Mutations in a minibinder against a LuxR family regulator

This site on a LuxR family two-component transcriptional regulator from Pseudomonadota mixes nonpolar side chains with charged groups and exposed backbone. A binder must cover the nonpolar surface while compensating polar groups for the water it displaces. All structures were model-generated, and all effects on binding were computed from them rather than measured.

Target sequence: MIPADQNAASQAADVILADPNSLMLGALSEYFENDPRFSLVATARSAEAFVELVLQTHVSVGVIDWTLPQMGGAKLLEILRSHETAPRIVVYGVQHGTSVARQAMAAGAAGFCSRDEPPERLLDVVHEVTQGRMVFPFLDVRELGRNPLDTLTSRERRLVELLAQGLSNKELARELDISLNTVKFHLRNVFEKLSVRSRTQAVALYYASGEAPPPAKDSA

Starting minibinder, 93 residues: NKKKKRKRKRRKKLKKLFKEYEEEIDEQYEELEKRFEKFMKFFDDDDDDDDDDDDDRKEMKKLKKKQLKKFQHQLQWLQIVQKYFVKEMKKLQ

This is the structural model for those sequences.
Amino acid sequence: MIPADQNAASQAADVILADPNSLMLGALSEYFENDPRFSLVATARSAEAFVELVLQTHVSVGVIDWTLPQMGGAKLLEILRSHETAPRIVVYGVQHGTSVARQAMAAGAAGFCSRDEPPERLLDVVHEVTQGRMVFPFLDVRELGRNPLDTLTSRERRLVELLAQGLSNKELARELDISLNTVKFHLRNVFEKLSVRSRTQAVALYYASGEAPPPAKDSA
Amino acid sequence: NKKKKRKRKRRKKLKKLFKEYEEEIDEQYEELEKRFEKFMKFFDDDDDDDDDDDDDRKEMKKLKKKQLKKFQHQLQWLQIVQKYFVKEMKKLQ
Repeated sequence: MIPADQNAASQAADVILADPNSLMLGALSEYFENDPRFSLVATARSAEAFVELVLQTHVSVGVIDWTLPQMGGAKLLEILRSHETAPRIVVYGVQHGTSVARQAMAAGAAGFCSRDEPPERLLDVVHEVTQGRMVFPFLDVRELGRNPLDTLTSRERRLVELLAQGLSNKELARELDISLNTVKFHLRNVFEKLSVRSRTQAVALYYASGEAPPPAKDSA
Repeated sequence: NKKKKRKRKRRKKLKKLFKEYEEEIDEQYEELEKRFEKFMKFFDDDDDDDDDDDDDRKEMKKLKKKQLKKFQHQLQWLQIVQKYFVKEMKKLQ
């Protein structure tokens, strides 16, 4: 067996990249083209175009934005899973807690790179996948299928979202049209469910989960 | 002259598309700045809260540092897009 790792720079891995945003597609294309580990074969702006390309072209790896329009990343991965010749897929995207990484992994992706990591990390993830490894951000098995915020009722989740927007307990009471004592009762229940001791820790957990805050005016 | 009119129409359409891209990039920067300012306000206001003990304060500093790094990286994704956009605009001038 020839040790291919010693000659990795001379054997670039073929890549097909998909992103619905043409500027992001162009920016990332330059990254892959400027890295001698890769050879960018083609690009696509939809999941359907990507699937057609990877089934017609034998490439080492496909790299996709999770939010591809129409079909989307999850359905794309499902389709490719039924084809033995399909390349392995690395997904990148905005992470809401561990939700996107978990969904991509369950759908059959070989790697995931959050936009909470630098763009250069994506290249490293793709390289590791071309070497036969699966690469995901640390996925605590105890957290798979469980976002801490998922234990909250809809009202409790709304309360945490408003806390994250900076509302005081009095402002929460006005916004939710409930008494201050009722707010304090709900906050106590939320803190117990999240295993935190303060509103500050609850908000920090919210930001750590990657939840996008809702529009502030929706409470009116 | 049909070729010349088609080139002018195509150039006008491309300029409009790039204007839309520029606006979207600006909106993404503004959104990120809003999220960052809300984040900083929250942690600065937390310094006035007497409920926290020393272990909670240390844990909050760790979470703050981790979240700031995430904002830095999210900004880098916008910056590579903006750099590419500027290069493509220069090619069309």

The starting design, which met the target with two helices, served as the first lead. Each variant was made from the current lead and compared with it, replacing it only if it ranked better.

The variant M60E, L63M, K87Y ranked worse. On the binder's second helix, Met60 and Leu63 had rested against target Thr200 and Ala204, and Lys87 had formed a salt bridge with target Glu30. The binder shifted, and all three replacements only grazed the target, suggesting a cost in both packing and charge pairing.

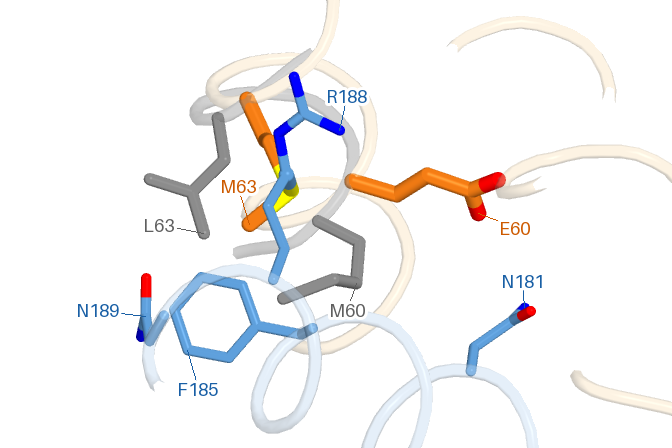
M60E and L63M near target Asn181 and Asn189, with the old binder overlaid on the new pose (old side chains gray, new orange, target residues blue). Each close-up shows one of several predicted models, with close polar atoms joined by dashes; the text follows the consensus of the predictions, so the two can differ.

With D56P, I80W and V81F, predicted affinity was far lower, and no reliable binding position emerged. Binder Ile80 had fitted against target Ala27, Tyr31 and Pro119, and Val81 against target Leu23 and Met24. Aromatic rings may have overcrowded this patch, although proline could also have disturbed the second helix.

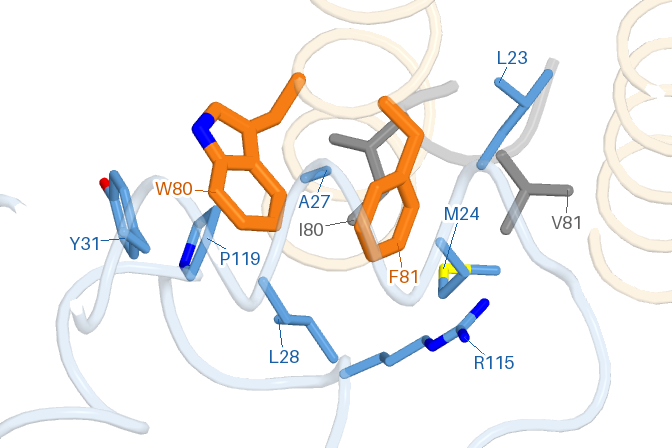
I80W and V81F with target Leu23, Met24, Ala27, Tyr31 and Pro119.

M60P, Q67D and I80L were predicted to destabilize the complex. Binder Leu80 kept isoleucine's partners, but Pro60 and Asp67 made no lasting contact, and the shifted binder lost hydrogen bonds from Tyr21 to target Ser22 and from Gln74 to target Asp116. Proline within a helix was a plausible cause.

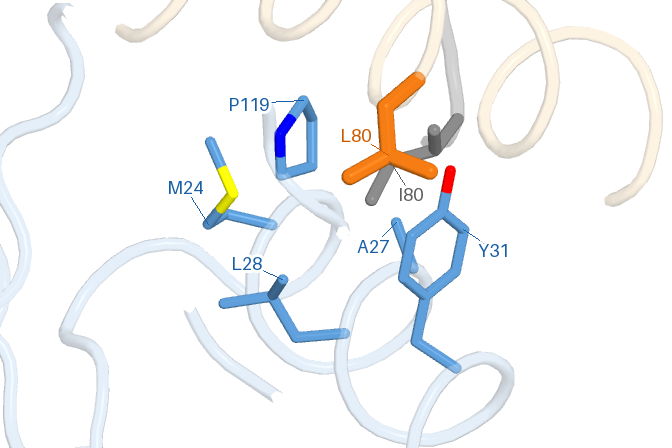
I80L with target Ala27, Tyr31 and Pro119.

The combination F42V, D56R, V81N lowered predicted affinity. Shortening binder residue 42 removed its contact with target Val203, and Arg56 brought positive charge near target Arg197. Binder Asn81 hydrogen-bonded to the backbone of target Met24, but placed a polar amide in nonpolar surroundings. Any of these could have contributed.

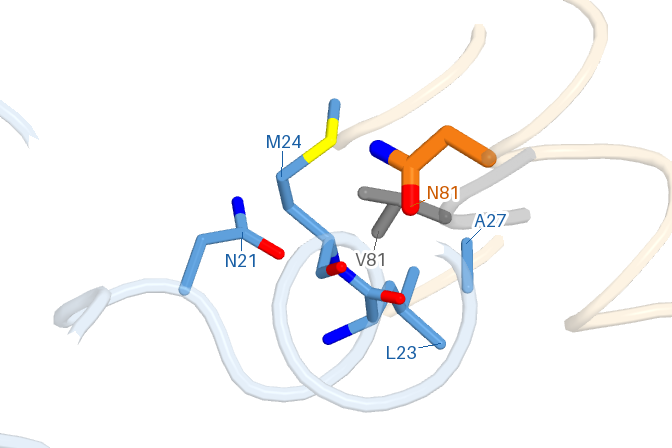
V81N with target Leu23 and Met24.

Q74F, W77S and Y84T ranked far worse, and the binder could not be placed with confidence. Its Trp77 had nestled among target Met24, Leu28, Tyr92, Arg115, Pro119 and Leu122, hydrogen-bonding to the backbone of target Arg115 and Glu117. Serine could hardly fill that space. However, the mutations also removed binder Gln74, partner of target Asp116, and the Tyr84 ring that lay along target Leu23, Gly26, Ala27 and Glu30.

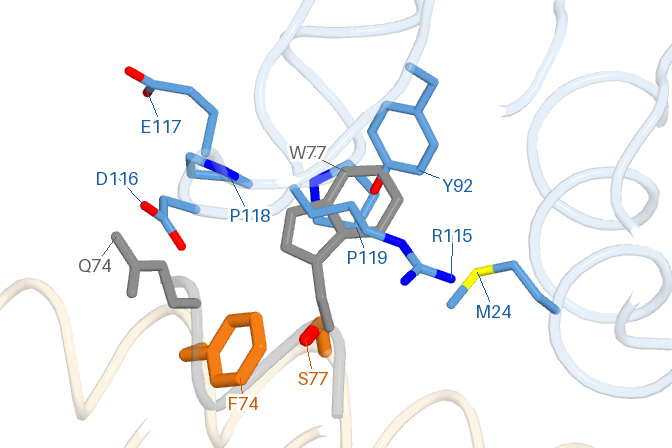
W77S and Q74F with target Met24, Tyr92, Arg115 and Asp116.

Y21E, F42I and H73N raised predicted affinity, and all three were carried forward in the current lead. On the binder's first helix, Glu21 retained tyrosine's contacts with target Ser22 and Leu23, adding hydrogen bonds to their backbone and a salt bridge to target Arg45. A carboxylate suits the free backbone amides at the start of a helix, which may explain the gain, though this mutation was not tested alone. Binder Ile42 met target Tyr207 instead of Val203, Asn73 preserved histidine's contacts with target residues 116 to 118, and binder Phe18 now reached target Leu23.

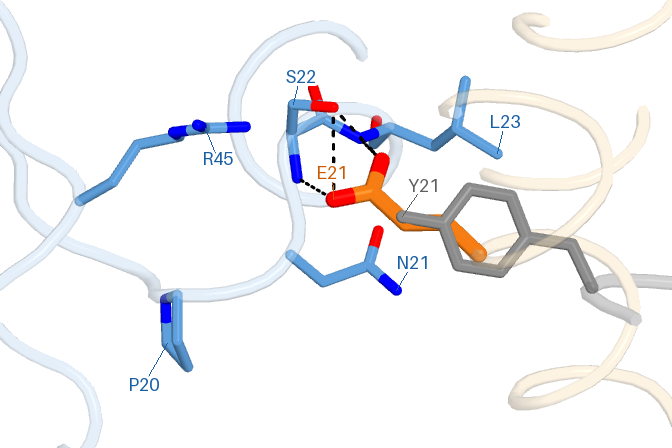
Y21E with target Asn21, Ser22, Leu23 and Arg45.

F18Y, F39M and Q74R left the ranking about the same. Binder Tyr18 still touched target Leu23, and Arg74 replaced the hydrogen bond to target Asp116 with a salt bridge. Binder residues 39 and 42 both left target Tyr207, so gains and losses may have cancelled.

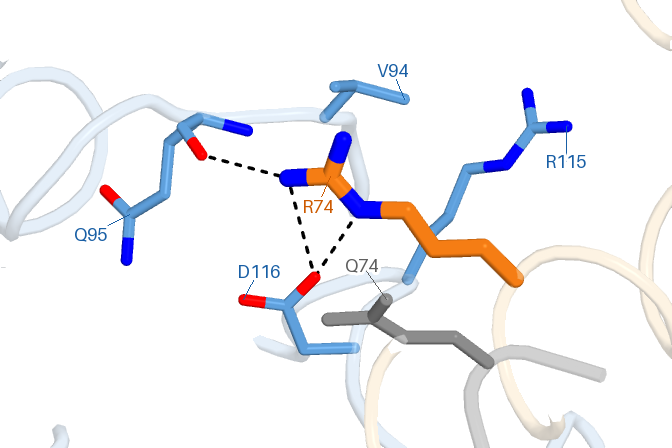
Q74R with target Arg115 and Asp116.

After L17K, D56N and E59D, predicted affinity was essentially unchanged. Binder Asn56 gained a hydrogen bond to target Gln201, which the shorter Asp59 no longer brushed. Possibly offsetting this, binder Lys17 approached the similarly charged target Arg45, and Glu21 lost its hydrogen bond to target Leu23.

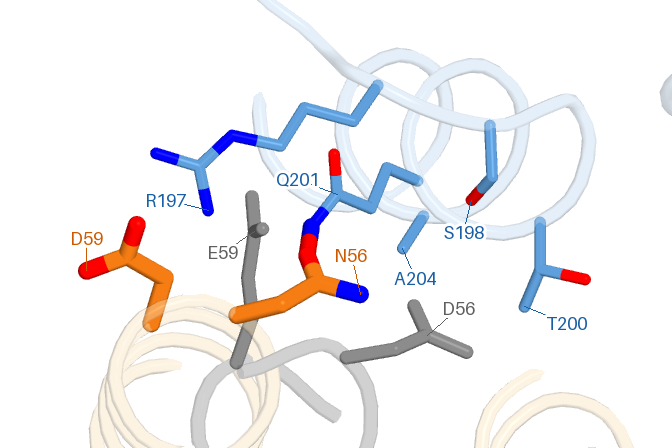
D56N and E59D with target Thr200 and Gln201.

The variant E21S, D56N, Y84H ranked worse. Binder Ser21 lost glutamate's hydrogen bonds and salt bridge, consistent with a role for the acid there. Binder His84 kept most of tyrosine's packing and hydrogen-bonded to target Glu30, while Asn56 found no steady partner in the shifted complex.

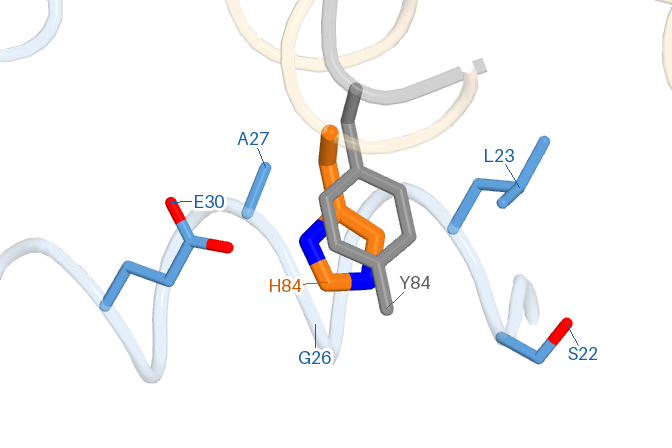
Y84H with target Leu23, Gly26, Ala27 and Glu30.

D47H, D55Y and K87E had little effect on predicted stability. Binder residue 47 stayed off the interface, and Tyr55 settled against target Arg197. Binder Glu87 turned the salt bridge with target Glu30 into a meeting of like charges, suggesting that the bridge was dispensable or its loss compensated.

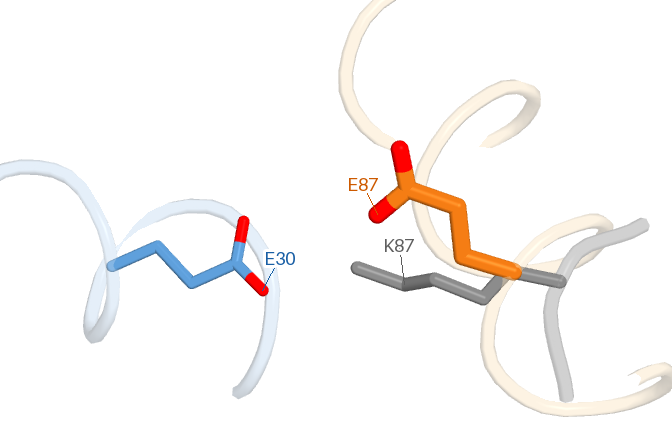
K87E with target Glu30.

For Q76H, W77Q and Y84H, predicted affinity was much lower, with no dependable model of the complex. Binder Gln76 had touched target Pro119, beside the tryptophan pocket. Because His84 had already proved compatible with a defined pose, losing Trp77 was the likelier cause, although His76 could not be excluded.

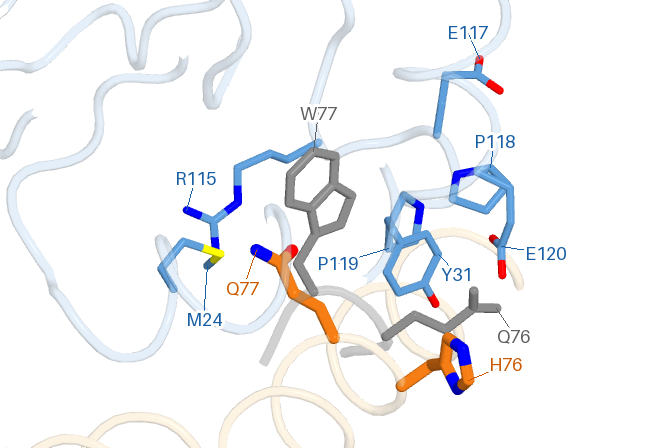
W77Q and Q76H, overlaid on the earlier design's pose, with target Met24, Arg115 and Pro119.

E24L, D56R and Y84D were predicted to destabilize the complex greatly. Binder Leu24 could not keep glutamate's hydrogen bond to target Asn21, and Asp84 lost contact with target Leu23 and Glu30. Binder Arg56 reached target Ser195 and Arg197, but Phe18 and Glu21 on the first helix lost contacts. A looser fit around target residues 21 to 23 probably contributed.

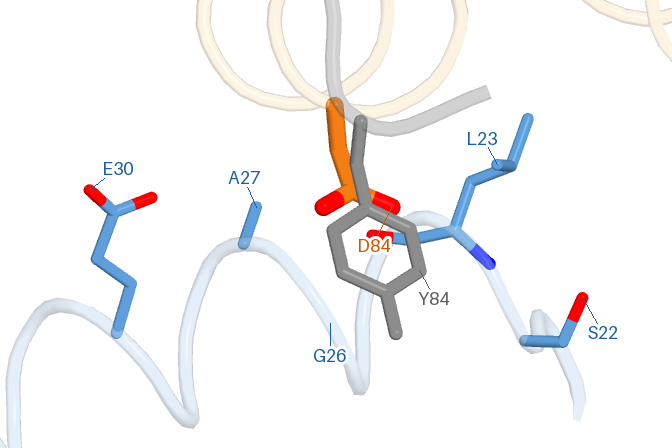
Y84D with target Leu23, Gly26, Ala27 and Glu30.

Combining E21L, E24N and Y84W gave a far worse ranking. Binder Trp84 preserved tyrosine's packing and added a hydrogen bond to the backbone of target Gly26. Binder Leu21 and Asn24, however, gave up the polar links to target Asn21, Ser22, Leu23 and Arg45, again implicating the first helix's acids.

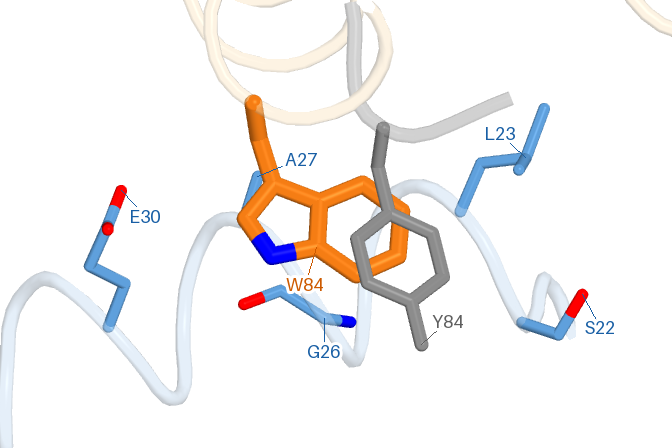
Y84W with target Leu23, Gly26, Ala27 and Glu30.

L17Q, E22W and D53Q ranked about level with the current lead. Binder Gln17 gained a hydrogen bond to target Ser22, while Glu21 lost its bond to target Leu23. Binder Trp22 only skimmed target Leu23 and Gln53, in the binder's loop, had no regular partner, so both appeared peripheral.

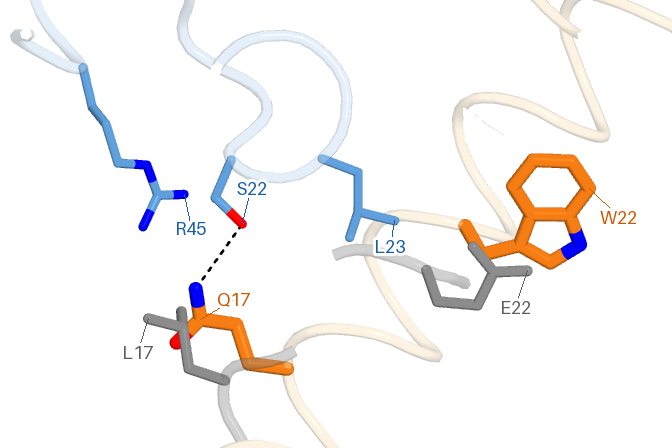
L17Q and E22W with target Ser22, Leu23 and Arg45.

With K12E, Q74R and Y84M, predicted affinity held steady. Binder Glu12 lay off the interface, and Arg74 again paired with target Asp116. Binder Met84 covered the same target residues as tyrosine, suggesting that coverage mattered more there than an aromatic ring.

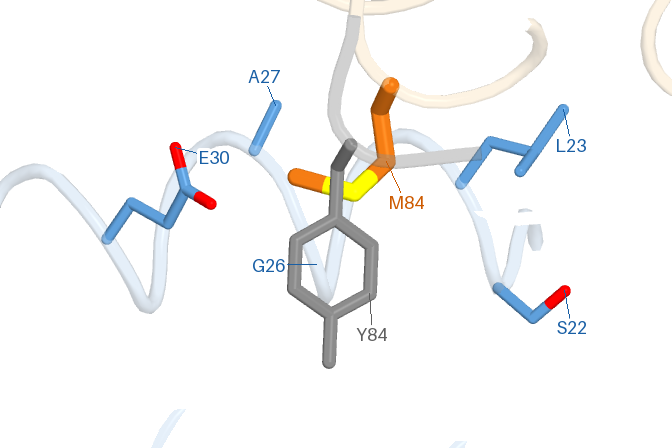
Y84M with target Leu23, Gly26, Ala27 and Glu30.

E21D, Q74R and V81A were predicted to stabilize the complex and were retained. Binder Asp21 lost the salt bridge to target Arg45 but kept hydrogen bonds to target Ser22, and its own backbone bonded to target Asn21. Binder Leu17 and Phe18 gained packing against target Ser22, with Leu17 also meeting target Arg45. Binder Arg74 paired with target Asp116, and Ala81 kept valine's partners. Since Arg74 had appeared in two neutral variants, the shorter side chains may have helped by allowing a closer fit, but no mutation was isolated.

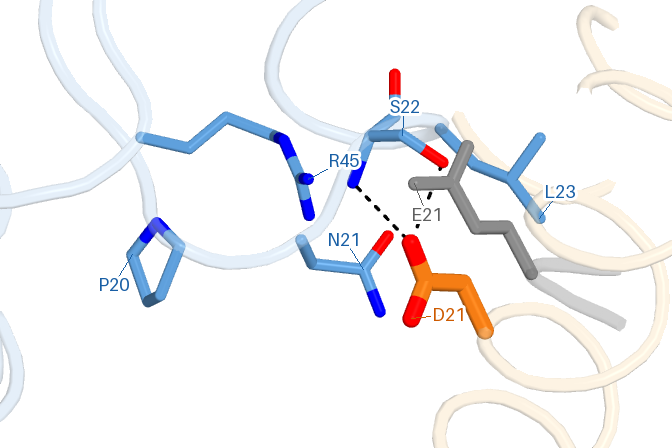
E21D with target Asn21, Ser22, Leu23 and Arg45.

This variant was the best overall and ranked far better than the start. It carried Y21D, F42I, H73N, Q74R and V81A, and its interface was predicted with confidence.

Final sequence: NKKKKRKRKRRKKLKKLFKEDEEEIDEQYEELEKRFEKFMKIFDDDDDDDDDDDDDRKEMKKLKKKQLKKFQNRLQWLQIAQKYFVKEMKKLQ

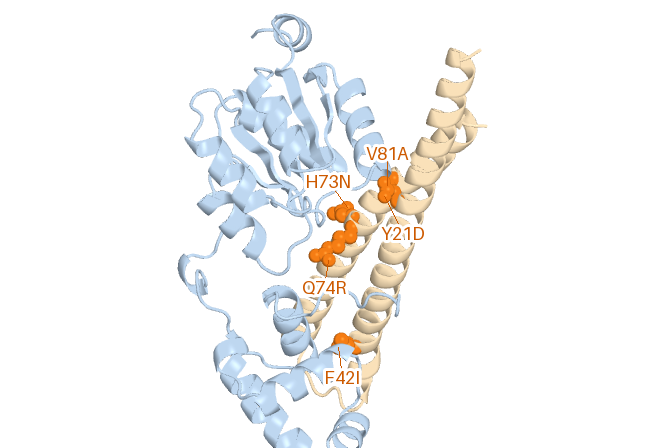
The final complex, with the target pale blue, the binder pale orange and side chains that differ from the start as orange spheres.

Overall, the predictions favored tryptophan at binder position 77, in the pocket between target Met24 and Pro119, flanked by compact nonpolar residues such as Ile80 and Ala81. They favored acids at binder positions 21 and 24, hydrogen-bonding around target Asn21 and Ser22, and a side chain at 84 large enough to span target Leu23 to Glu30, such as tyrosine or methionine. Binder Asn73 and Arg74 suited target Asp116, while nonpolar residues at 42, 60 and 63 covered target Val203, Thr200 and Ala204. Because mutations always came in groups, the cautions remained inferences: the predictions disfavored replacing Trp77, removing the acids at 21 and 24, crowding 80 and 81 with aromatic rings, putting a small polar residue at 84, and introducing proline into the second helix.